# Minibinder mutations against TraJ

The target is conjugal transfer protein TraJ from Betaproteobacteria.

Target sequence: MATRSESRQKTELIQVRCTPEEKAALKARAAAFGISVGALCRETIFSTQPKSKTDQTAIQELANTRADLGRLGGLFKGWLAGSFERGKPGEKSQIEIRRLLDDIELAEAKVIASVKKLTGTP

Starting binder: SLEELIAQILNTLESIFKHLVKAINDLDDKENRERVFDFLDLFEDIAKGFKEIVKKFGGDTEDVKELLKKFEEVKKQR

A model of the two together, with the target as the first chain:
């Protein structure tokens, strides 16, 4: 058995749960490169960054924005319908709320278009 | 209640603002950033209209005013 020579600079362990199938695949991949599984992980994880992480994060934030715009539209629609006891707006305020609702729907359409552009979806 | 509705709308506006700022900061492409800024302009108009309606119902507009100040700060990145 080979004894290892080490300086103990790597003193910490990060554990990742995986299935037996994932473990076998990782072992096979490391063997294909002639390195240990630990070396493969270090070369893959620490020397590279997800190339699409910033785009994926931005897409998620825009999807959350779209969801919130839908919620906002629902709240204004409820306001116009008088879904609460003492807050139904007068006729002038209803016109203003309807204008805001139109703006919300336009904003939602713009967010959808931006998401489609980022994902390459037509 | 009306107070609950106004609070929910404000919380939703603040959530939208936070998500938009994160999206702008995560985008590198100038065309995509400009699209989000154009949307931010429209959303700012929505927040301004909401502020005026809250005022007509006698509600406190300070949180909406603070949100609008944040819009101005973010638009300086444009």
């Amino acid at each position: 058995m080979a004894t290892r020579s080490e300086s103990r600079q790597k003193t910490e362990l990060i554990q990742v749960r995986c299935t037996p199938e994932e473990k076998a695949a990782l072992k096979a991949r490391a063997a294909a490169f002639g390195i240990s599984v630990g070396a493969l992980c270090r070369e893959t994880i620490f020397s590279t960054q997800p190339k699409s992480k910033t785009d994926q994060t931005a897409i998620q934030e825009l999807a959350n924005t779209r969801a919130d715009l839908g919620r906002l539209g629902g709240l204004f629609k409820g306001w116009l319908a008088g879904s609460f006891e003492r807050g139904k707006p007068g006729e002038k305020s209803q016109i203003e709320i309807r204008r805001l609702l139109d703006d919300i729907e336009l904003a939602e359409a713009k967010v959808i278009a931006s998401v489609k552009k980022l994902t390459g979806t037509p | 209640s009306l107070e609950e509705l106004i609070a929910q709308i404000l919380n939703t506006l603040e959530s939208i603002f936070k998500h938009l700022v994160k999206a702008i900061n995560d985008l590198d492409d100038k065309e995509n950033r400009e699209r989000v800024f154009d949307f931010l302009d429209l959303f700012e108009d929505i927040a301004k209209g909401f502020k005026e309606i809250v005022k007509k119902f006698g509600g406190d507009t300070e949180d909406v005013k603070e949100l609008l100040k944040k819009f101005e700060e973010v638009k300086k990145q444009r």

All structures and binding effects here come from computation, not measurement.

## Around the target's Trp79

The first round tries L5I, which is predicted to bind worse than the starting design, our baseline. Binder Leu5, in helix 1, rests against target Leu75 and Trp79. Isoleucine branches closer to the backbone and may fit them less well, though the variant cannot be placed reliably enough to check.

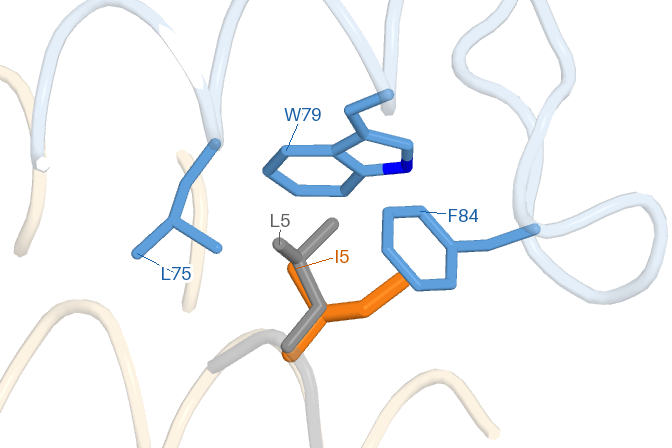
L5I, with the old side chain gray, the new one orange, and target Leu75, Trp79 and Phe84 blue. Throughout, dashed lines are the polar contacts of just the one model drawn; the text follows the consensus of the predictions, so the two can differ.

With I53R, the design is far less likely to bind, by the model. Binder Ile53, in helix 2, touches target Trp79, Glu96 and Ile97. Arginine's contacts are uncertain. It could in principle pair with the glutamate, but a charge probably suits this largely nonpolar spot poorly.

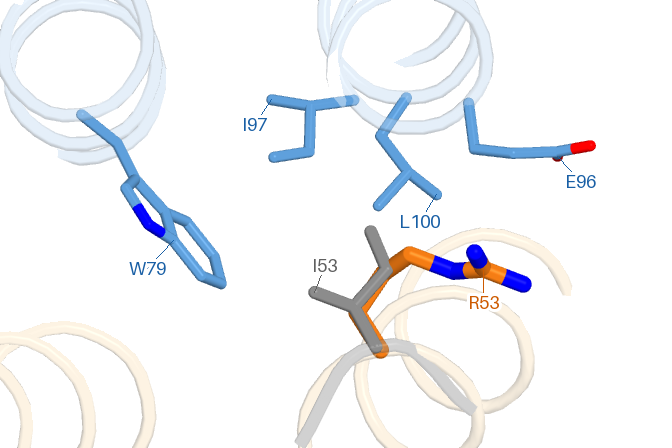
I53R beside target Trp79, Glu96, Ile97 and Leu100.

Next comes I9Y, predicted to bind far worse. Binder Ile9 nestles among target Leu72, Leu75, Phe76 and Trp79. No dependable arrangement emerges for tyrosine, whose ring and polar hydroxyl may be hard to accommodate in that hydrophobic cluster.

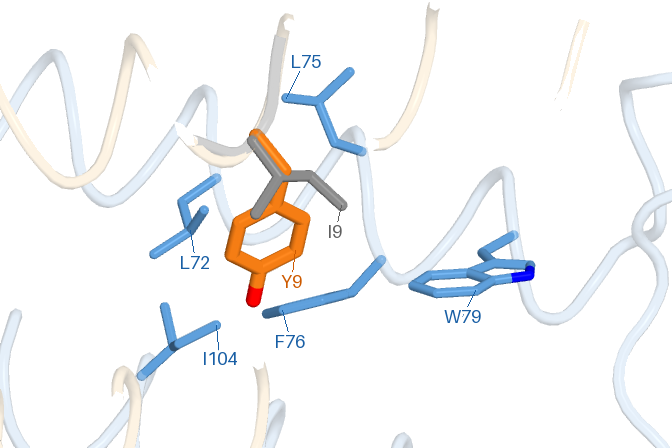
I9Y laid onto the baseline's pose, with target Leu72, Leu75, Phe76, Trp79 and Ile104.

For I9P/I16M, predicted binding is also far worse. Along with Ile9, the binder loses Ile16, which lies against target Asp68 and Leu69. Proline's tendency to break helices makes it the natural suspect, but the new contacts are unclear and neither mutation is tested alone.

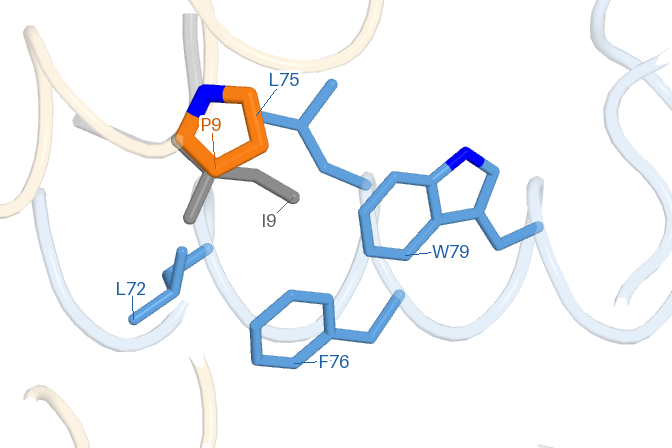
I9P among target Leu72, Leu75, Phe76 and Trp79.

The model rates L5F/N32D less likely to bind. In the baseline, binder Leu5 meets target Leu75 and Trp79, while binder Asn32 meets target Leu118. Phenylalanine may be too bulky, or aspartate's charge unwelcome beside a leucine. Without a trustworthy structure, both remain guesses.

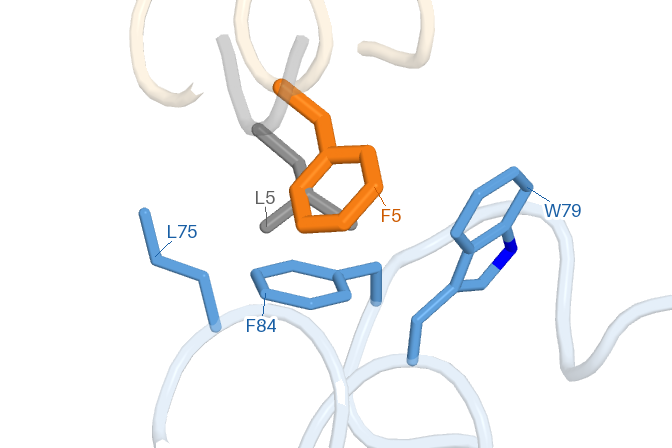
L5F next to target Leu75, Trp79 and Phe84.

## Toward the target's Leu62 and Leu118

N32W/F39Y is predicted to bind worse. Binder Asn32 borders target Leu118, and binder Phe39 reaches target Thr65, Leu69, Ala107 and Val111. Both replacements add bulk, and tyrosine brings a hydroxyl to mostly nonpolar surroundings. Either could be costly, but their placement is unresolved.

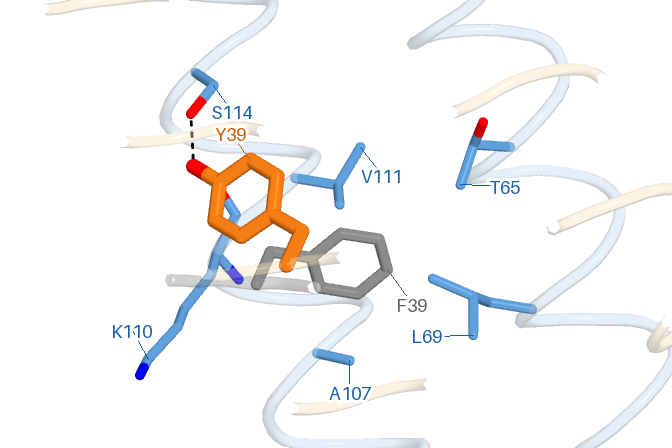
F39Y with target Thr65, Leu69, Ala107, Lys110, Val111 and Ser114.

A23F makes binding far less likely, according to the model. Binder Ala23 touches target Leu62 with just a methyl group, suggesting that the helices approach closely. A phenyl ring might force them apart, although no reliable complex shows this.

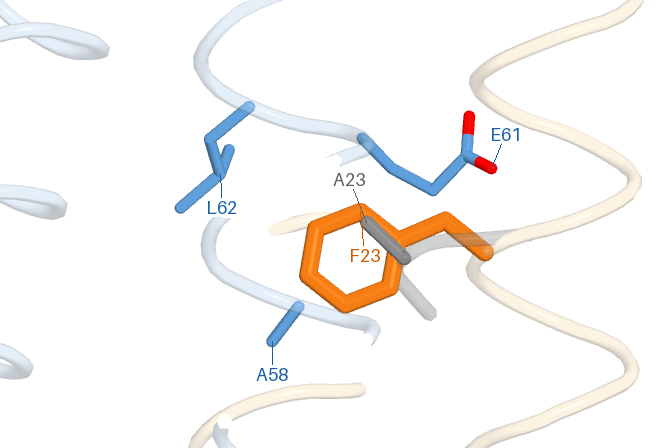
A23F facing target Ala58, Glu61 and Leu62.

The L27V round gives worse predicted binding. From the binder's loop, Leu27 bridges target Ala58 and Leu118. Valine's position is uncertain, but it may be too short to span that gap.

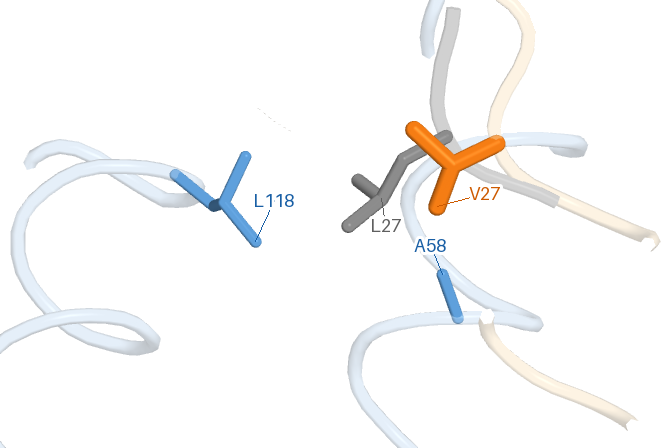
L27V near target Ala58 and Leu118.

## Along the target from Glu61 to Trp79

Together, L13M/F50L are predicted to bind far worse. Binder Leu13 contacts target Leu72, and binder Phe50 leans on target Phe76 and Trp79. The variant has no convincing placement. Since both replacements remain hydrophobic, the loss plausibly reflects shape or missing aromatic packing, with neither mutation singled out.

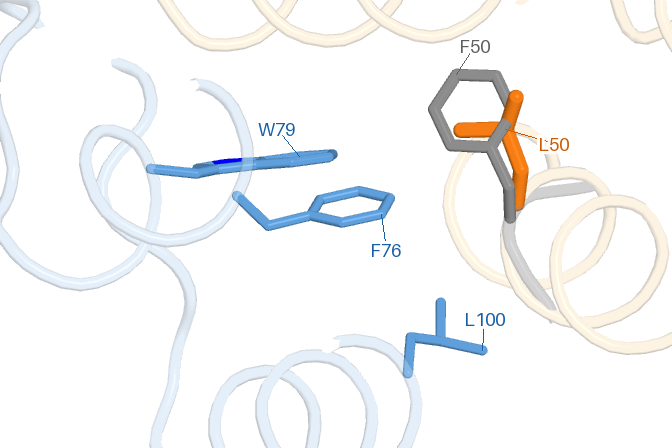
F50L overlaid on the baseline's pose, with target Phe76, Trp79 and Leu100.

By the model, I9V/I16N is less likely to bind. Binder Val9 keeps target Leu72 and Phe76 but no longer reaches Leu75 or Trp79. Binder Asn16 keeps target Asp68 and loses Leu69. Elsewhere, binder Phe43 and Ile53 gain contacts while Leu13 and Leu42 shed some. Thinner hydrophobic packing along helix 1 probably outweighs the gains.

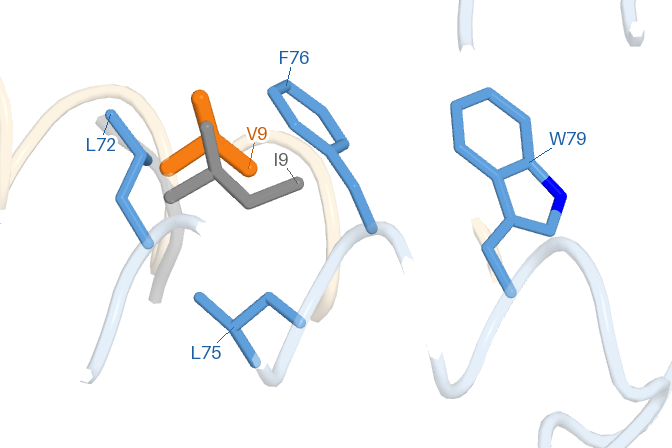
I9V alongside target Leu72, Leu75, Phe76 and Trp79.

With H19E, the prediction is for far worse binding. Binder His19 hydrogen-bonds to target Glu61 and lies against Asn64. The new geometry is unknown, but glutamate would probably replace that bond with repulsion between negative charges.

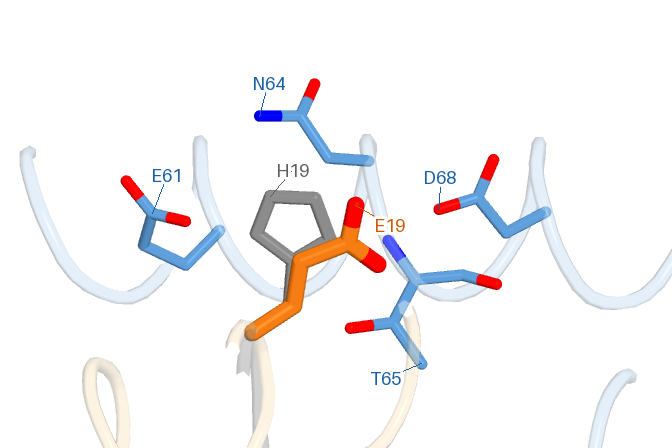
H19E opposite target Glu61, Asn64, Thr65 and Asp68.

L2M is predicted to bind far better and replaces the starting design as the baseline. Binder Met2 touches target Trp79, just as leucine did. Farther away, binder Phe39 trades target Thr65, Leu69 and Ala107 for Leu62, Lys110 and Ser114. Flexible methionine may settle more comfortably against the tryptophan, but the contacts do not really explain so large a gain.

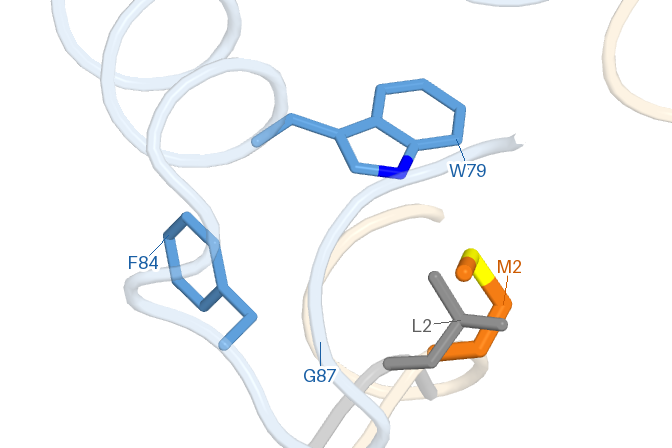
L2M with target Trp79, Phe84 and Gly87.

On this baseline, I9N/K56A is far less likely to bind, by the model, and its bound arrangement is uncertain. Asparagine puts a polar amide where binder Ile9 met the target's hydrophobic cluster. Alanine removes the salt bridge from binder Lys56 to target Glu96, though also a possible repulsion from target Lys92. Either mutation could contribute.

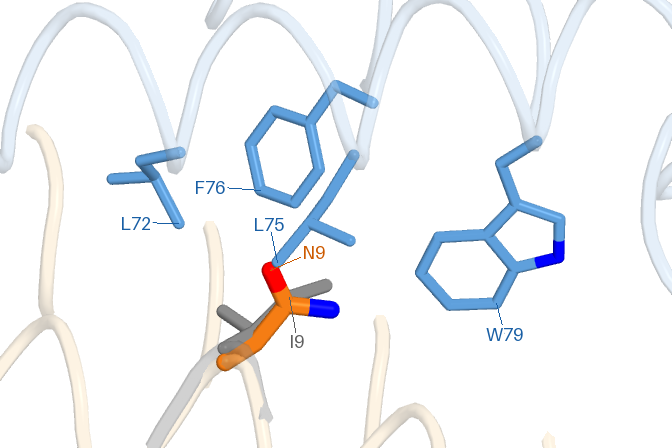
I9N amid target Leu72, Leu75, Phe76 and Trp79.

## Beside the target's Thr57 and Lys110

Predicted binding is better with D26T/F39I, so both join Met2 in the baseline. Binder Thr26 retains aspartate's contacts with target Thr57 and Ala58 and adds Thr54. Binder Ile39 stays against target Lys110 and Val111 but gives up Leu62 and Ser114.

The neighbors adjust too: binder Val36 picks up target Leu62, and binder Leu42 gains target Asp103 and Leu106, while binder His19 and Phe43 lose some packing. A neutral residue at 26 or a smaller one at 39 may let the helices seat better, but this round cannot separate the two.

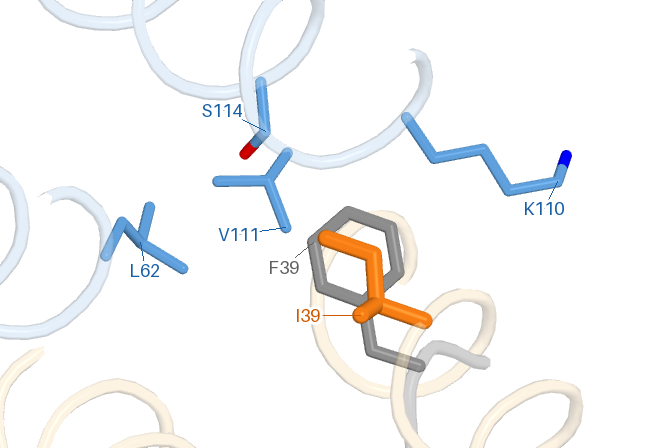
F39I beside target Leu62, Lys110, Val111 and Ser114.

T26S is about as likely to bind as the baseline, by the model, so threonine stays. Where binder Thr26 presses against target Thr54, Thr57 and Ala58, serine keeps the Thr57 contact and hydrogen-bonds with Thr54 and the backbone of Ala58. Those bonds may offset the lost methyl group.

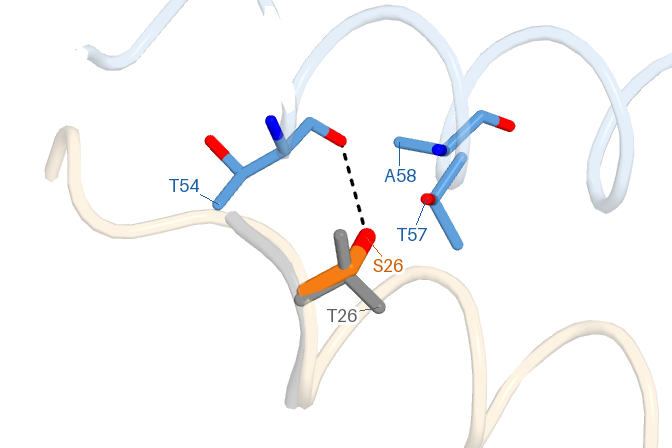
T26S near target Thr54, Thr57 and Ala58.

L42I leaves predicted binding essentially unchanged, and leucine is retained. Either side chain at binder position 42 contacts target Asp103, Leu106, Ala107 and Lys110, suggesting that this surface tolerates a change in branching.

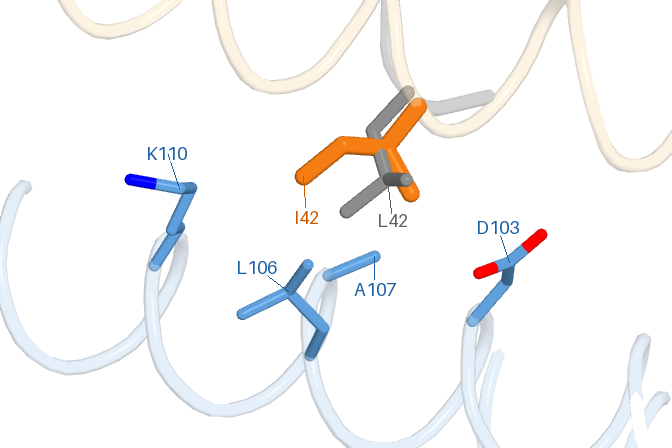
L42I against target Asp103, Leu106, Ala107 and Lys110.

## The whole interface

The best design in the series carries L2M/D26T/F39I and is predicted to bind far better than the start, with a confidently modelled interface.

Final binder: SMEELIAQILNTLESIFKHLVKAINTLDDKENRERVFDILDLFEDIAKGFKEIVKKFGGDTEDVKELLKKFEEVKKQR

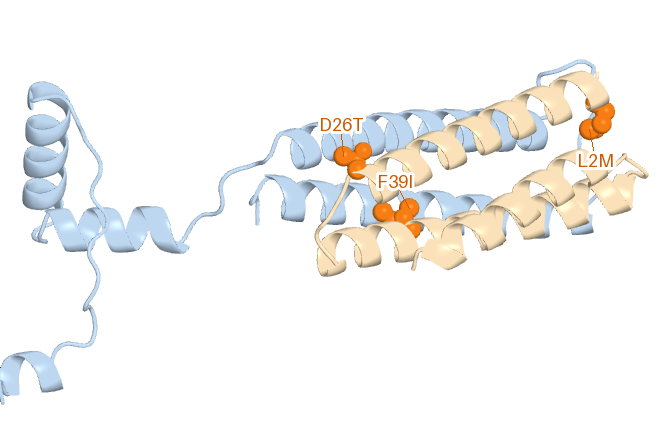
The final complex, with the target pale blue, the binder pale orange, and side chains that differ from the start as orange spheres.

The predictions favor closely fitted hydrophobic side chains around target Leu72, Leu75, Phe76 and Trp79. On the binder, single mutations support Met2, Leu5, Ile9 and Ile53. Leu13, Ile16, Phe50 and the Lys56 salt bridge also look worth keeping, though that evidence comes only from paired mutations.

Farther along, the model prefers binder His19 as a hydrogen-bond partner for target Glu61, a small Ala23 against target Leu62, and Leu27 in the binder's loop. Binder Thr26 and Ile39 are favored as a pair, while serine at 26 or isoleucine at 42 does about equally well.

The binder changes to avoid, by these predictions, are aromatic bulk at 9 or 23, arginine at 53 and a negative charge at 19. Even conservative swaps at 5 and 27 lower predicted binding, so shape appears to matter alongside hydrophobicity.